The target was ribosomal protein L11 methyltransferase.

Target sequence: MQQYIECKFVIEPLQPWSEILMAELITIGFDSFTEEQDGILGYIPVSLFDEKKFDELVAFNSYEVKISYSFAEMPNINWNEEWEKNFDPIYVEDKVLIRAEFHEANPNLHEIIIQPKMSFGTGHHPTTHLMIQQMLEMDFKGKTVLDMGCGTSVLAIFAKQKGADRVVAIDIDEWSVENSKENAVRNQVELEIAQGTADNLGKDTFDIILANINRNILISDIPTYAQVLHKGGYLLLSGLCFFDVEDIMKVCQENNLELIGKQQREEWMSLLLMKKEE

Starting minibinder sequence: MKRIIFYTGGRLLDATPALKRVDRLIDAGHKVTPEEAADFLKDEFPDVHFSPDFMNRIRYIFAEYLKSR

Here is the predicted structure of the unmutated complex.
Amino acid sequence: MQQYIECKFVIEPLQPWSEILMAELITIGFDSFTEEQDGILGYIPVSLFDEKKFDELVAFNSYEVKISYSFAEMPNINWNEEWEKNFDPIYVEDKVLIRAEFHEANPNLHEIIIQPKMSFGTGHHPTTHLMIQQMLEMDFKGKTVLDMGCGTSVLAIFAKQKGADRVVAIDIDEWSVENSKENAVRNQVELEIAQGTADNLGKDTFDIILANINRNILISDIPTYAQVLHKGGYLLLSGLCFFDVEDIMKVCQENNLELIGKQQREEWMSLLLMKKEE
Amino acid sequence: MKRIIFYTGGRLLDATPALKRVDRLIDAGHKVTPEEAADFLKDEFPDVHFSPDFMNRIRYIFAEYLKSR
């Protein structure tokens, strides 16, 4: 884990000098910036930080601007520990419990045990709740299922536990693929887990496609999902907010997908679609 | 609104669209975590590689943004 310096620059006059300074700071290794009312914050690896390099910048040598600065090392935050502190069990319909190993077991519920890592679909997010809630109403027995953007594979695991014959779980992030493999073993299910995108789907077709991924990826990938979905098959989406529904539905309608249901939890939405027989 | 910029792979990543989604949710009474805010950024730049170290900086900066709200 690389350590960073946070520099605070006070700039008078702010315009145009905040942008000039930012551009120059990039050339000496700063890689992140936050604008402030009276200047900017800049971030640079400790290994690249050298105050003497400021003397070479136009902004520090111009009589048209006054710049003062201070700096400190950024705290080294263990984001896995912060995530664990905020990971609460998810109870869906008094039937399913999504938990970590360190949470209290409840043998009266159907459990899905997820190792806490920073990945989308950990069970904390309202979209995971929405997806599991809808999946309780669906028939997975004997089905071939795809989980796109699988994250922890919580959805893929549940589909397999509900009797799916074949479950394919795909994520672009190698960390998610590794976590999925661990979680599949943890829940004693077999999944076909791969690193990839929608482009990697080949000629396989699916009875059910699950996609709990971000809006822009959904819009890009829905045409591909429609191509690999059996006629009369289902596409269950989440990862979108209520203000994204119109744009998502436009793409779905253009690809012969009919809206069967939608649910909302807080600002988050799930959409259940069926591929028309035509 | 605070503007936040990242520079990686020779490319500037402007966080404004992601932060507008964050602000819309907060204005509607919802809580947003640094992880969720970072996911909005990834959605805006699906072709960029987000290493674990880069994600840690993003989360830190977004955590500070969220405290200011």

All complexes of target and binder were modelled, so the structures and binding outcomes are predictions rather than measurements.

In round 1, the binder edits D43E/Y60H appeared to have no effect on predicted binding. In helix 2, D43 had rested against target N214 and N216 and hydrogen-bonded to the N216 backbone, whereas the longer glutamate bonded to target W175. In helix 3, H60 kept the tyrosine's contacts with target M74 and P75 but exchanged I77 for W79. The binder also shifted, gaining some contacts and losing others, including the salt bridge from its R21 to target D244. The starting design remained the current lead.

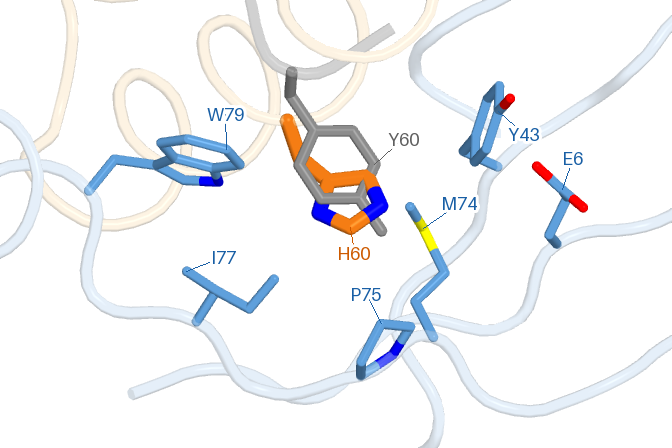
Binder edit Y60H, with the old side chain in gray, the new one in orange, and target residues including M74, P75, I77 and W79 in blue. In every panel, a dashed line is a polar contact in that particular model; the text counts only contacts that most of the models share.

For the Y7S/L12K variant of round 2, the predicted strength of binding shrank. In strand 1, S7 retained the backbone hydrogen bond to target D31 and still touched I26 and D31. Binder position 12, in strand 2, went from grazing target I26 to grazing E19. Serine may have covered the hydrophobic I26 less fully than a ring did, but the contacts gave no clear explanation, and neither edit was tested alone. Both were dropped.

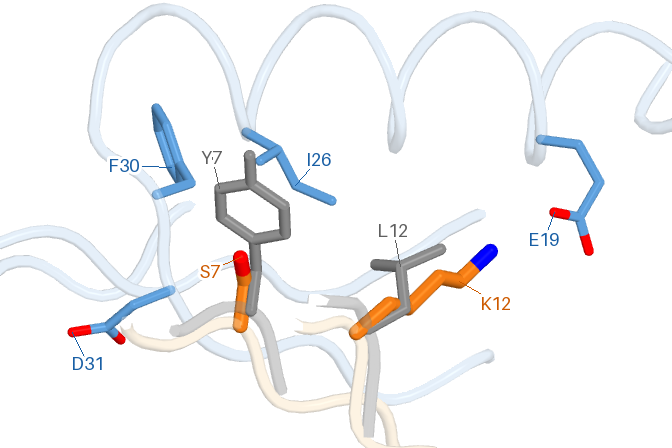
Binder edits Y7S/L12K with target E19, I26, F30 and D31.

What R3L/Y60S did in round 3, basically, was reduce predicted binding. Leucine at loop position 3 preserved the packing and backbone hydrogen bond with target E35 but could not form arginine's salt bridge. Binder S60 hydrogen-bonded to target W79 but gave up the tyrosine's packing against M74, P75 and I77, and binder D43 lost its hold on target N216. Any of these losses could have contributed, and the starting design was retained.

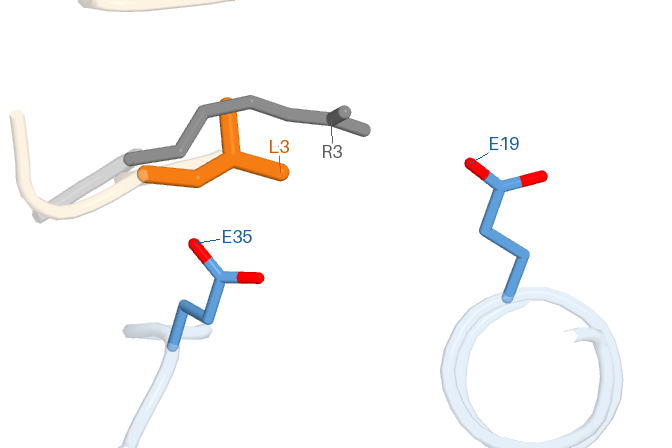
Binder edit R3L with target E19 and E35.

In round 4, R59F appeared to improve modelled binding to the target. This helix 3 position lay against target W79 both before and after the edit, suggesting that a rigid, nonpolar ring suited the indole better than a flexible, charged side chain. The surrounding helix also engaged that tryptophan, with binder A63 now touching it and binder N56 hydrogen-bonding to its backbone. The gain came although binder R21 moved near the similarly charged target R215. The R59F variant became the current lead.

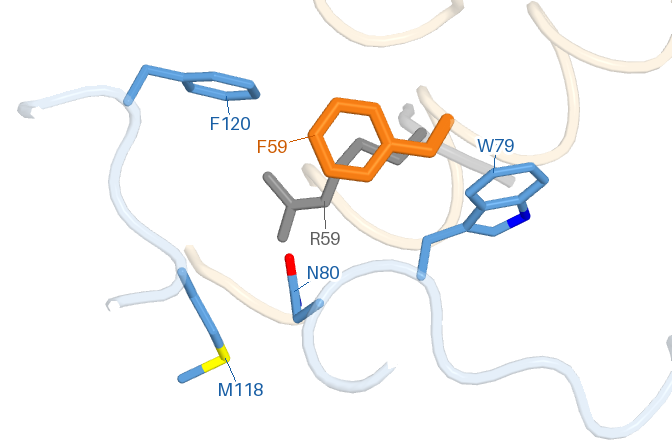
Binder edit R59F with target W79, N80, M118 and F120.

For the D39Y/R57I variant of round 5, the computed strength of binding grew. In helix 2, Y39 kept the backbone hydrogen bond to target N214, packed against N214 and W268, and added a hydrogen bond to the G239 backbone. Tyrosine plausibly suited this site because it combines a broad ring with a polar tip.

In helix 3, I57 gave up arginine's hydrogen bonds to target Y4 and S32 and its salt bridge with D31. It stayed against target Y4 and Y43 and reached M74, a largely hydrophobic group compatible with isoleucine. Elsewhere, binder F40 met target C241, and binder R21 was no longer close to target R215. The contributions of the two edits could not be separated, and both were carried forward with R59F.

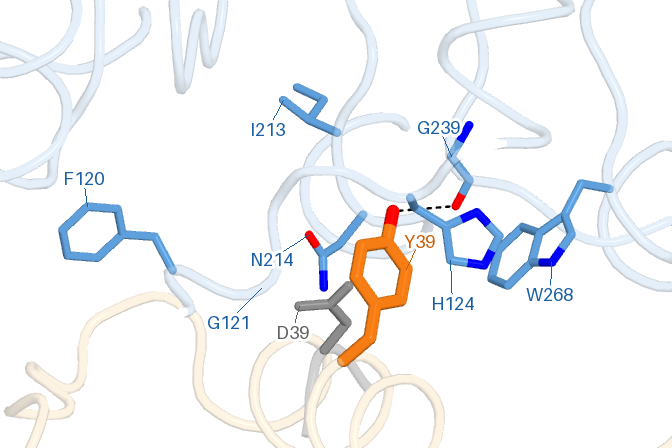
Binder edit D39Y with target residues including F120, N214, G239 and W268.

In round 6, K2R essentially left predicted binding as it was. Arginine at this loop position maintained the salt bridge with target E36 but lost lysine's contact with T34. Either positive side chain seemed adequate, and the current lead kept K2.

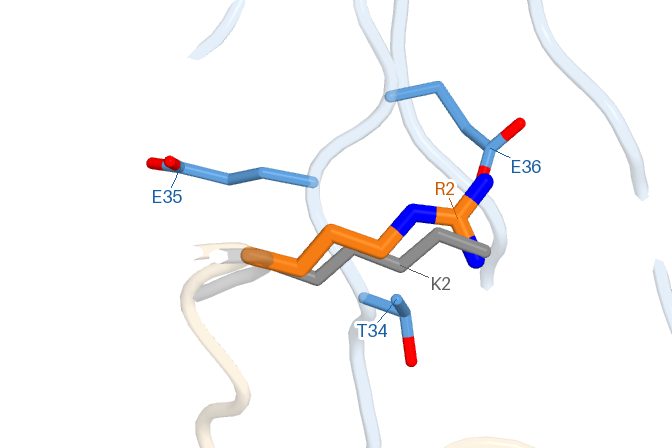
Binder edit K2R with target T34, E35 and E36.

In round 7, Y7F/F54Y appeared to make no difference to modelled binding. Binder F7 reproduced the packing against target I26 and D31 and the backbone pairing with D31, suggesting that the hydroxyl was dispensable. In helix 3, Y54 stayed against target D31 and added a hydrogen bond to its backbone. Such a bond competes with water, which may explain the lack of benefit. Neither edit was adopted.

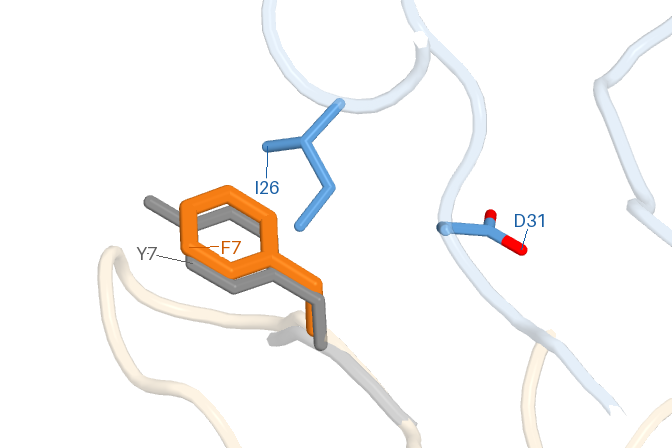
Binder edit Y7F with target I26 and D31.

For the Y60W variant of round 8, the predicted strength of binding persisted. In the current lead, Y60 lay against target Y43 and M74, and tryptophan occupied the same patch. The larger ring found no new partner, although binder H49 gained a contact with target W175 elsewhere. Tyrosine was retained.

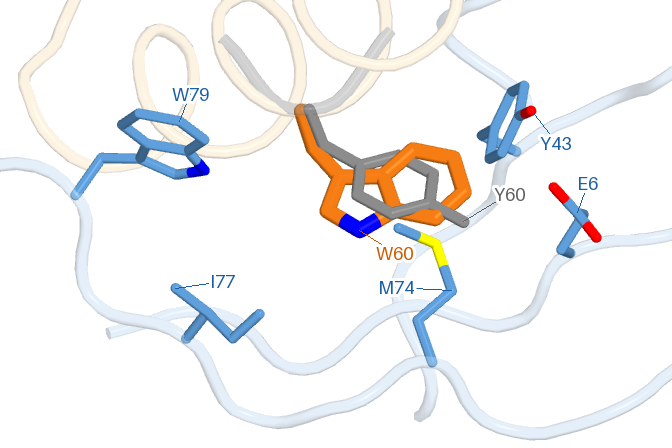
Binder edit Y60W with target E6, Y43, M74, I77 and W79.

What D43K did in round 9, basically, was leave computed binding unchanged. Lysine still touched target N214 but lost aspartate's packing and hydrogen bonds with N216, and binder Y39 lost hydrogen bonds to target N214 and G239. Meanwhile, binder K42 formed a salt bridge with target D173, and binder N56 bonded to the backbone of target I77. These gains may have offset the losses, allowing even a charge reversal. The current lead kept D43.

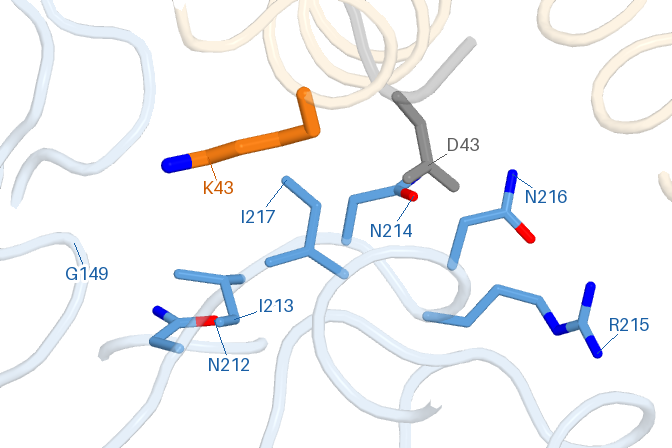
Binder edit D43K with target residues including N214, R215, N216 and I217.

In round 10, L12Q/R24Y appeared to have no effect on predicted binding. Like leucine, binder Q12 only brushed target I26. In helix 1, Y24 kept arginine's contact with target F243 and extended to F242, while binder P34 parted from target W79. The wider aromatic contact brought no net advantage in this pairing, and both edits were set aside.

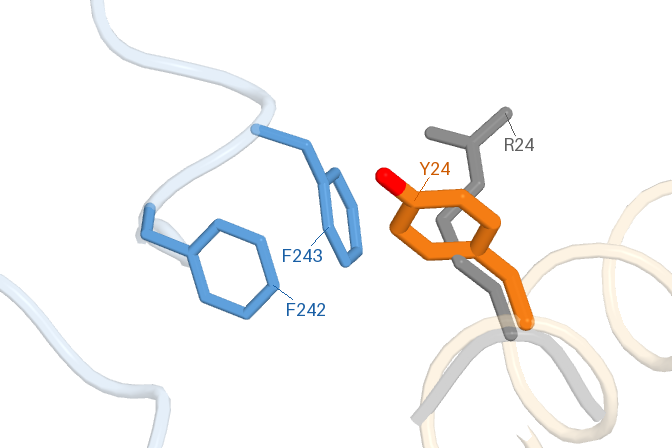
Binder edit R24Y with target F242 and F243.

For the K2R/E35K variant of round 11, the modelled strength of binding held steady. Binder R2 again kept the salt bridge to target E36 and lost contact with T34. In helix 2, binder position 35 exchanged packing against target W83 for a salt bridge with E84. Its neighbours also adjusted: binder P34 moved from target W79 to W83, and binder E36 lost its contacts with target W268. The trade seemed roughly even, and the current lead was unchanged.

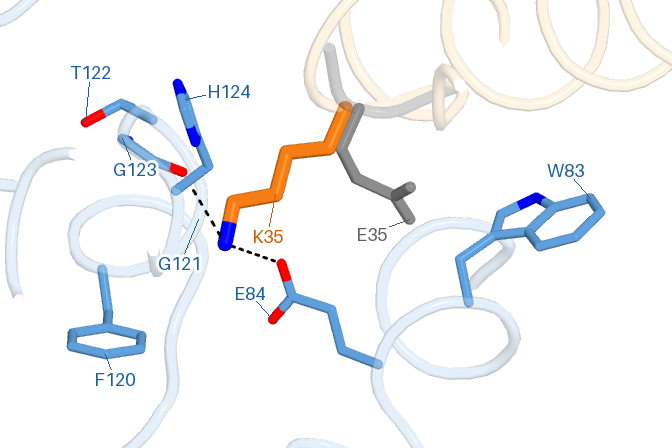
Binder edit E35K with target residues including W83, E84, F120 and H124.

In round 12, E35F/P52S basically left predicted binding where it was. Binder F35 spread across target W79, E82 and W83, where glutamate had touched only W83. In helix 3, S52 kept proline's contact with target W175 but not with M118. Other losses, including the salt bridge from binder R21 to target D244, may have cancelled any benefit from the ring. Neither edit was kept.

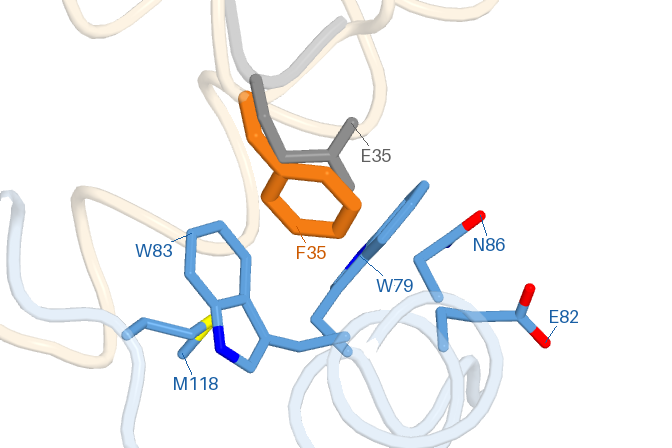
Binder edit E35F with target W79, E82, W83, N86 and M118.

In round 13, H30Y/K31T appeared to improve computed binding to the target. The binder's loop residue H30 had rested against target E267 alone, whereas tyrosine also reached F242 and E266. Binder position 31, in strand 3, only grazed target E267 as either lysine or threonine. Broader packing by the larger ring was a plausible explanation, although a contribution from K31T could not be excluded. Both edits entered the current lead.

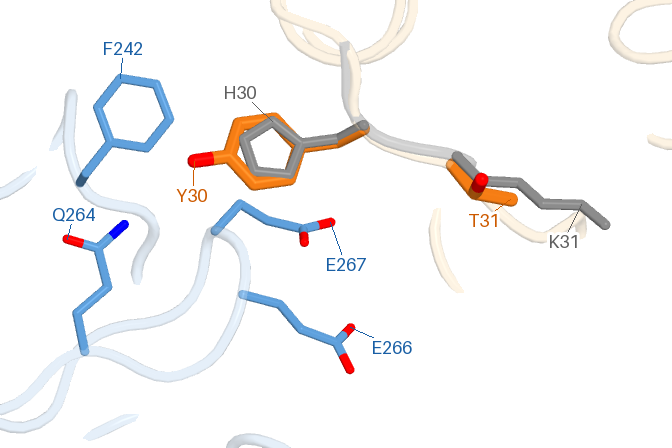
Binder edits H30Y/K31T with target F242, Q264, E266 and E267.

For the E44L/F54V variant of round 14, the predicted strength of binding shrank. Binder position 44, in helix 2, had only marginal contact with target N216 before and after. Binder F54 had lain against target D31, but the shorter valine made no stable contact with the target. That loss may have mattered, as may placing a hydrophobic leucine where the target offered it little cover. The pair was discarded.

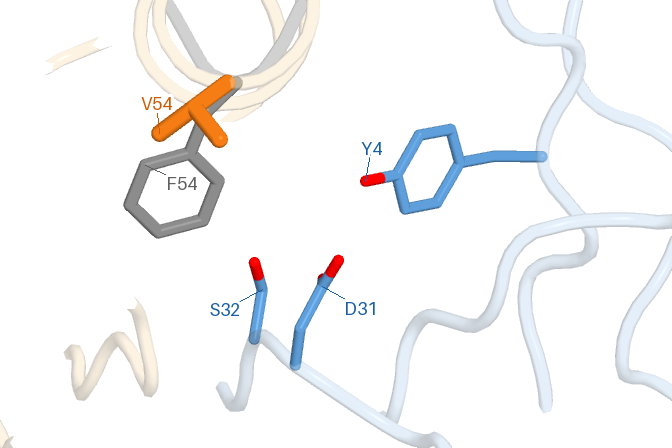
Binder edit F54V with target Y4, D31 and S32.

The best design overall carried H30Y/K31T/D39Y/R57I/R59F. It was predicted to bind far better than the starting design, and its interface was modelled with confidence.

Final sequence: MKRIIFYTGGRLLDATPALKRVDRLIDAGYTVTPEEAAYFLKDEFPDVHFSPDFMNIIFYIFAEYLKSR

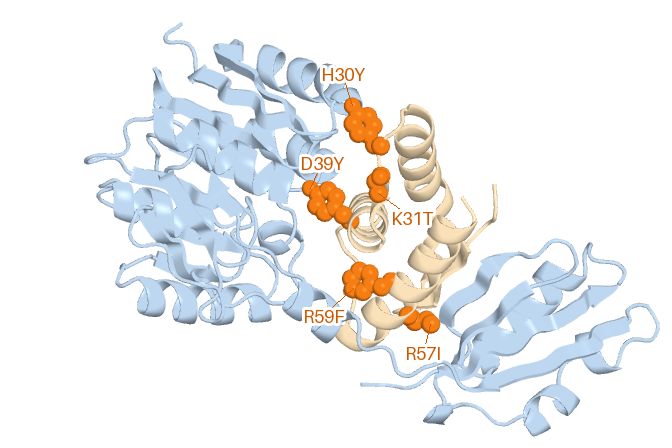
The whole final complex, with the target in pale blue, the binder in pale orange and the side chains that differ from the start as orange spheres.

Taken together, the predictions favored a binder that paired its backbone with a target strand and placed aromatic or aliphatic side chains on the target's hydrophobic patches. Binder R3, I5 and Y7 supplied the pairing with target E35, F33 and D31, supported by a positive residue at position 2 opposite target E36. The clearest preference was for phenylalanine at binder position 59, against target W79. Paired edits further supported tyrosine at 39 against target N214 and W268, isoleucine at 57 against target Y4, Y43 and M74, and tyrosine at 30 against target F242, E266 and E267.

The predictions also favored keeping rings at binder positions 7, 54 and 60. Exchanging one ring for another was tolerated there, whereas variants with serine at 7 or 60, or valine at 54, fared worse. Each of those carried a second edit, so L12K, R3L and E44L also remained suspect. Binder positions 24, 35 and 43 accepted quite different side chains without predicted gain. The changes to avoid were chiefly those that stripped existing ring packing, and little was to be expected from an extra hydrogen bond or salt bridge alone.